# Designing a minibinder for integration host factor subunit beta

A tryptophan, the largest of the amino acids, sits in a loop at one edge of this site on bacterial integration host factor subunit beta, part of a DNA-bending protein. From there the site runs along a helix of mixed polar and nonpolar residues to a strand and another loop. The binder is a helical miniprotein of 80 residues.

Target sequence: MTVTKSNLVNRMAESTGWTKVDCEILLNGFLANIIESLQRGNRVELRGFGSFYVKERQPRLVKNPKTKKVLSVDHRFVPIFKPAKNFKLTVNRQLLKKSGLLKNES

Starting binder: MEEEEDFPEEMEKMAELFLKAKRRLEEAAKSGGSEEDFEKIFEDMEEEFERLFGESEQYEFFRNLLQYLKRALKKRFLGQ

All structures and binding changes here come from computer prediction, with none measured at the bench. Each mutant is built from and compared with the baseline, the best design up to that point.

## The binder's opening loop and the target's D22 and L26

What does M1Q do at the start of the binder? The modelled interface is about as good as before, and the baseline stands. Neither methionine nor glutamine holds on to the target from this loop position. A salt bridge appears between binder R76 and target D22, but brings no overall gain.

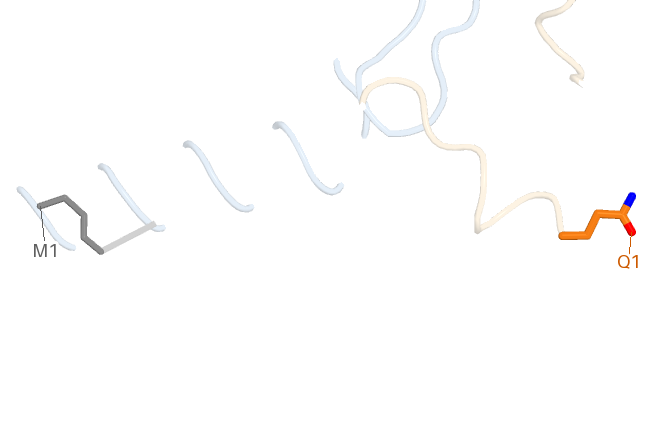
M1Q is shown with the old binder overlaid on the new pose, old side chain gray and new one orange, with no target residue (blue in the close-ups) near enough to draw. Throughout, dashed lines are the polar contacts of just the one model drawn; the text follows the consensus of the predictions, so the two can differ.

How does E5L fare in the same loop? Predicted binding is essentially unchanged, so the replacement is set aside. Neither the acid nor the leucine makes a lasting contact, and a nonpolar side chain probably gains little without a surface to bury itself against.

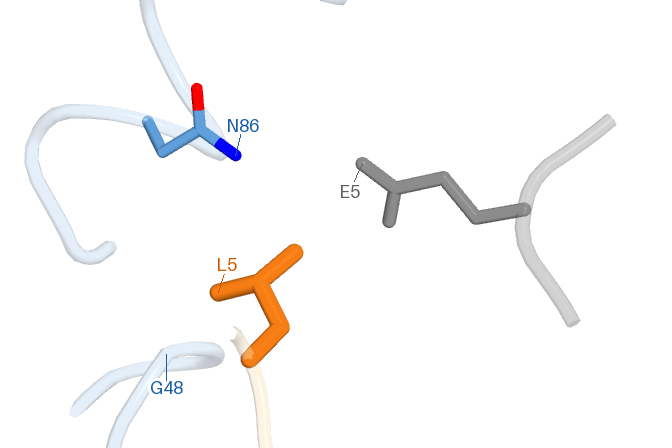
E5L is shown near target G48 and N86, with the old binder overlaid on the new pose.

What happens when M1Y is paired with L69W in helix 3? The modelled interface deteriorates sharply, and both are dropped. Binder L69 rests against target L26, whereas the mutant cannot be placed reliably. Crowding by tryptophan is the likelier cause, since position 1 tolerates glutamine, but neither replacement is tested alone.

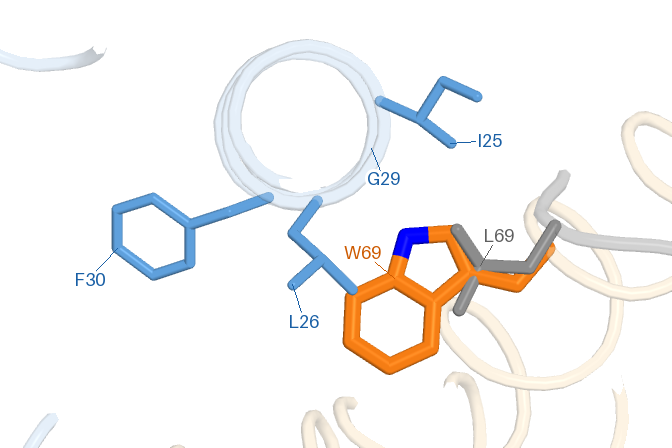
L69W is shown with target I25, L26, G29 and F30.

What follows from K22Q in helix 1? This mutant is predicted to bind worse and is discarded. Binder K22 lies against target D22 and forms a salt bridge with it. Glutamine leaves the docking uncertain, plausibly because a neutral amide cannot supply that attraction.

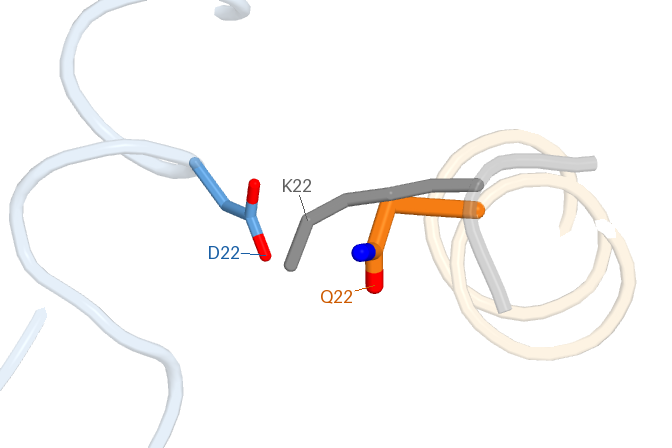
K22Q on the binder is shown with target D22.

Does E5D alter the picture? The prediction hardly moves, and the baseline keeps E5. The shorter acid brushes target R47, where glutamate has no persistent partner. The charges are complementary, but the encounter seems too slight to matter.

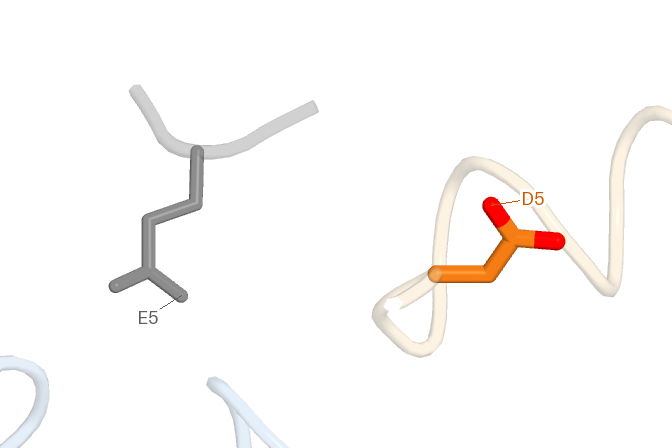
E5D is shown with the old binder overlaid on the new pose and no target residue within drawing range.

## Along the target's helix

What does L65K do in helix 3? It brings a large predicted loss and is rejected. Binder L65 covers target G29, whose lack of a side chain lets a partner approach closely. With lysine, no dependable binding arrangement emerges. A long, positively charged side chain may be hard to accommodate here.

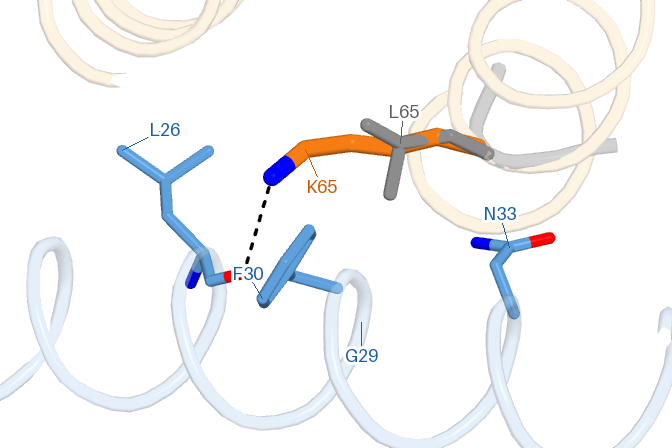
L65K is shown with target L26, G29, F30 and N33.

And L65D at the same position? The modelled interface holds roughly level, and leucine stays. Aspartate exchanges the contact with target G29 for glancing ones with G29, F30 and N33. The position therefore need not be nonpolar, and lysine's trouble may lie in its length or the sign of its charge.

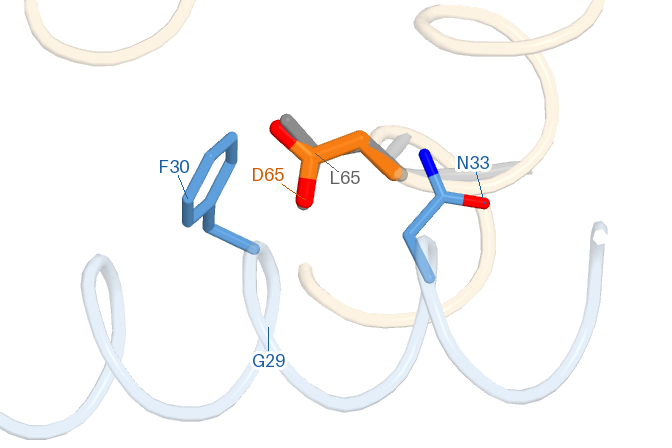
L65D is shown with target G29, F30 and N33.

How does A15L in helix 1 turn out? The modelled interface deteriorates, so alanine remains. Binder A15 nestles against target W18 and L26, while the leucine mutant has no trustworthy pose. The space probably suits a small side chain, with a larger one pushing the helices apart.

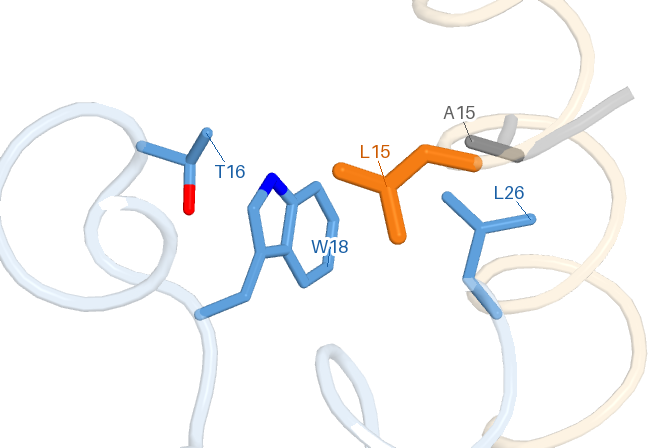
A15L is shown with target T16, W18 and L26.

What is the effect of F61L in helix 3? The result is a predicted loss, and the baseline is retained. Binder F61 contacts target F30, N33, I34 and V44, and a hydrogen bond involving backbone links it to N33. Leucine keeps only the packing against N33, apparently lacking the ring's reach across this largely nonpolar patch.

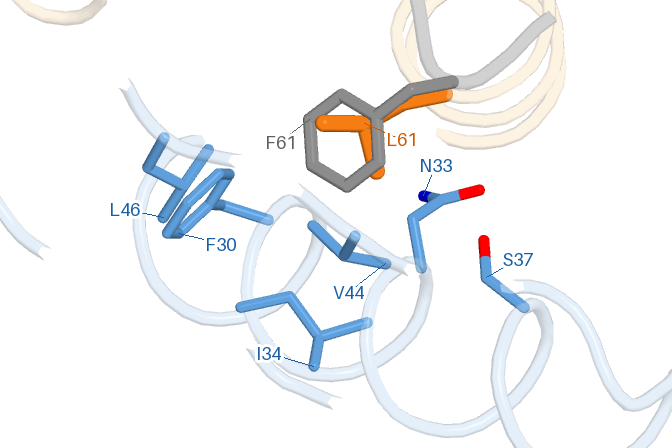
F61L is shown with target F30, N33, I34, S37, V44 and L46.

What about Y68V, further along helix 3? The mutant is predicted to bind worse and goes no further. Binder Y68 lies across target N28, G29 and A32, but with valine the model cannot settle on a placement. A broad ring likely covers this shallow surface better than a short, branched side chain that also favors helices less.

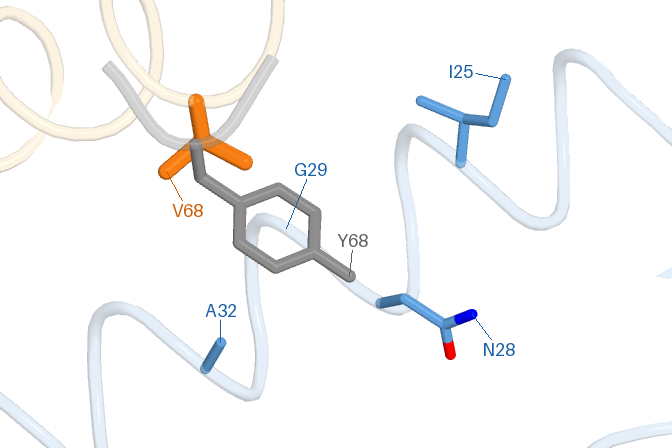
Y68V is shown with target I25, N28, G29 and A32.

## Around the target's F30, W18 and R47

What does M11F do in helix 1? The modelled interface improves, and this mutant becomes the baseline. Binder M11 only grazes target F30, whereas phenylalanine settles against target M12, L26 and F30. The rigid ring seems to fill a nonpolar space that flexible methionine leaves partly empty.

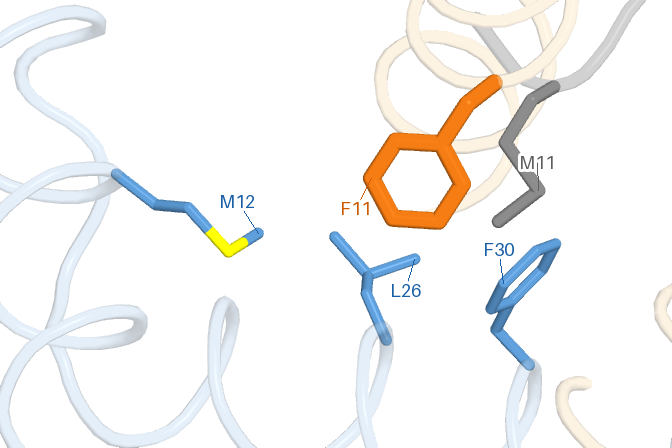
M11F is shown with target M12, L26 and F30.

How does F61W compare in helix 3? Predicted binding is worse, so phenylalanine stays. In this baseline, binder F61 also reaches target L46. Tryptophan preserves the contacts with target F30, N33, V44 and L46 and the hydrogen bond, but loses I34. Together with F61L, this suggests a patch that selects for shape as well as bulk.

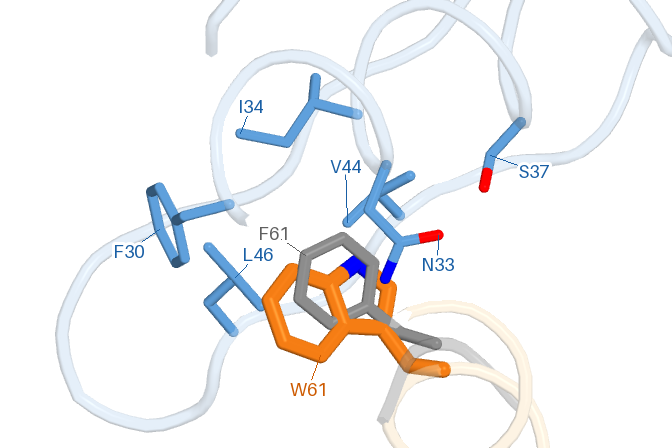
F61W is shown with target F30, N33, I34, S37, V44 and L46.

What comes of L19I in helix 1? It gives a predicted gain and joins M11F in the baseline. Both isomers touch target W18 and D22, so their own partners do not explain the difference. Binder E16 now also leans on target W18, hinting that the altered branching seats this helix more favorably.

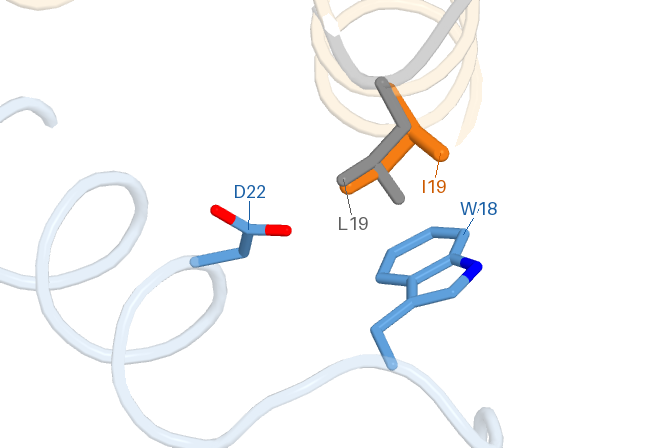
L19I is shown with target W18 and D22.

What happens with F7L in the opening loop? There is no appreciable predicted change, and F7 is kept. Phenylalanine contacts target F30 and L46, with a hydrogen bond between its backbone and that of target R47. Leucine sustains none of this. The contacts do not explain the level result, though those of a mobile loop may contribute little.

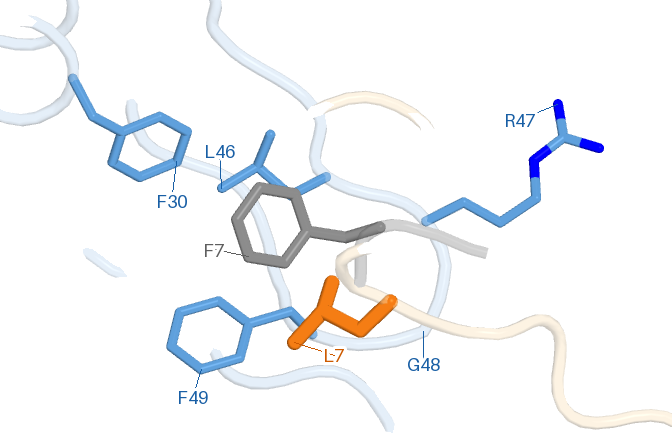
F7L is shown with target F30, L46, R47, G48 and F49.

How does E57D fare in the loop before helix 3? The modelled interface neither improves nor deteriorates noticeably, and the replacement is left out. Binder E57 skims target R47, while aspartate forms a salt bridge with it. If that pair is exposed to water, its attraction may do little more than repay the cost of forming it.

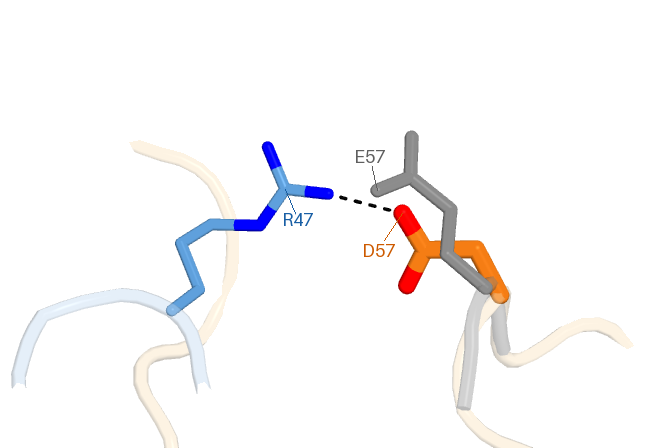
E57D is shown with target R47.

## The surface around the target's L26

What do A15S in helix 1 and F62Y in helix 3 do together? The double mutant is predicted to bind better, and both enter the baseline. Serine keeps alanine's contacts with target W18 and L26, consistent with a preference for small residues. Tyrosine lightly touches target F30 and L46, where binder F62 has no regular partner. Binder L65 gains contact with target F30, while binder K22 stops packing against target D22 but keeps the salt bridge. Each replacement adds a hydroxyl, and neither can be credited separately.

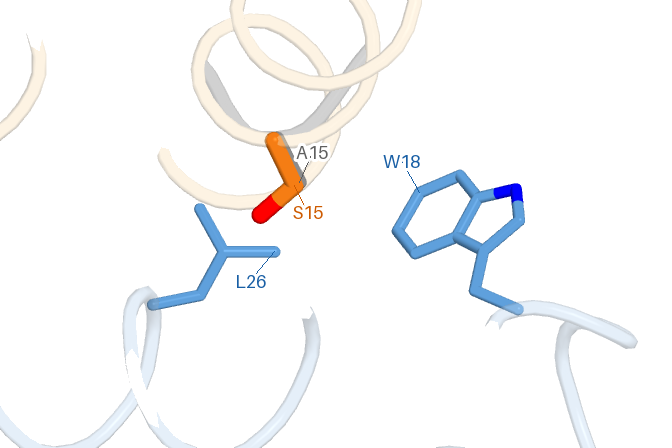
A15S is shown with target W18 and L26.

What is the result of L69M in helix 3? A predicted loss leaves the baseline as it is. Methionine meets target L26 just as leucine does, and binder K22 regains its packing against target D22, so the contacts do not account for the decline. Leucine's compact, branched shape may simply fit best, which would also agree with the mutant containing L69W.

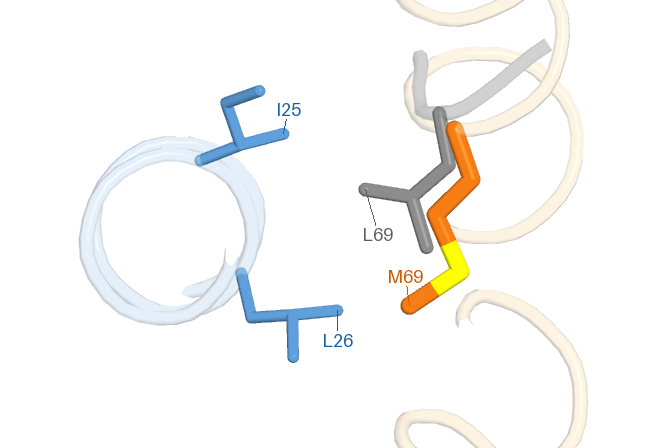
L69M is shown with target I25 and L26.

How do F18W and K22E, both in the binder's helix 1, fare together? The mutant is predicted to bind far worse, and neither is adopted. The new tryptophan retains phenylalanine's contacts with target D22, I25 and L26, and binder L69 picks up target I25. Glutamate, however, replaces the salt bridge with a negative charge beside target D22. Repulsion is a plausible cause and fits the K22Q result, although the larger ring could share responsibility.

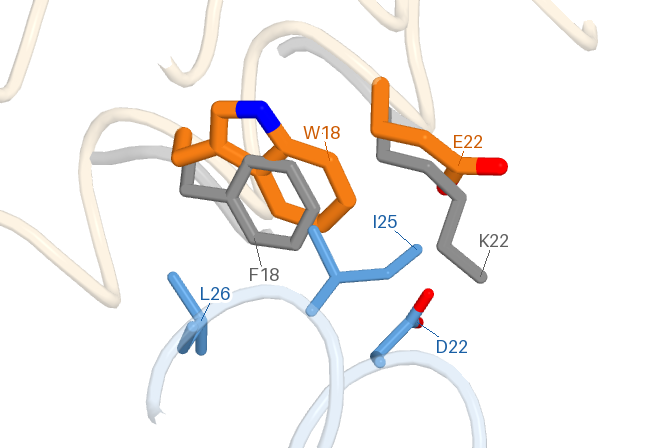
F18W and K22E on the binder are shown with target D22, I25 and L26.

## The assembled interface

The best design carries M11F, A15S, L19I and F62Y. It is predicted to bind far better than the starting binder, and its interface is modelled with confidence.

Final binder: MEEEEDFPEEFEKMSELFIKAKRRLEEAAKSGGSEEDFEKIFEDMEEEFERLFGESEQYEFYRNLLQYLKRALKKRFLGQ

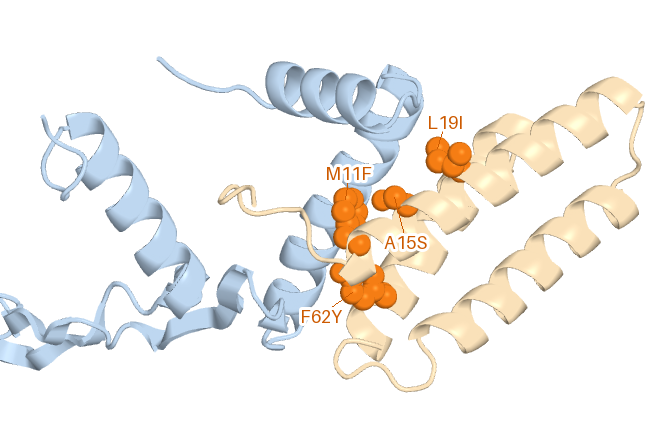
The final complex has the target in pale blue and the binder in pale orange, with side chains that differ from the start as orange spheres.

The predictions favor two binder helices that cover the target's helix with closely fitted side chains. On helix 1, position 11 prefers phenylalanine to methionine against target L26 and F30, and F18 covers target D22, I25 and L26. Beside target W18, the models favor a small residue at binder position 15 and isoleucine at 19, with E16 adding contact. Binder position 22 is best kept positive for target D22, which also pairs with binder R76.

On helix 3, the preferred residues are phenylalanine at 61 for target F30, N33, I34 and V44, tyrosine at 68 over target N28, G29 and A32, and leucine at 69 against target L26. Position 65 accepts leucine or aspartate over target G29, and Y62 is supported only in combination with S15. Just before this helix, binder Q58 hydrogen bonds to the backbone of target E45.

The predictions argue against bulk at binder position 15, a neutral or acidic residue at 22, lysine at 65, shrinking Y68, and exchanging F61 or L69 for residues of a different shape. The replacements tried alone at loop positions 1, 5, 7 and 57 make little difference, so the models favor attention to fit and charge along the helices.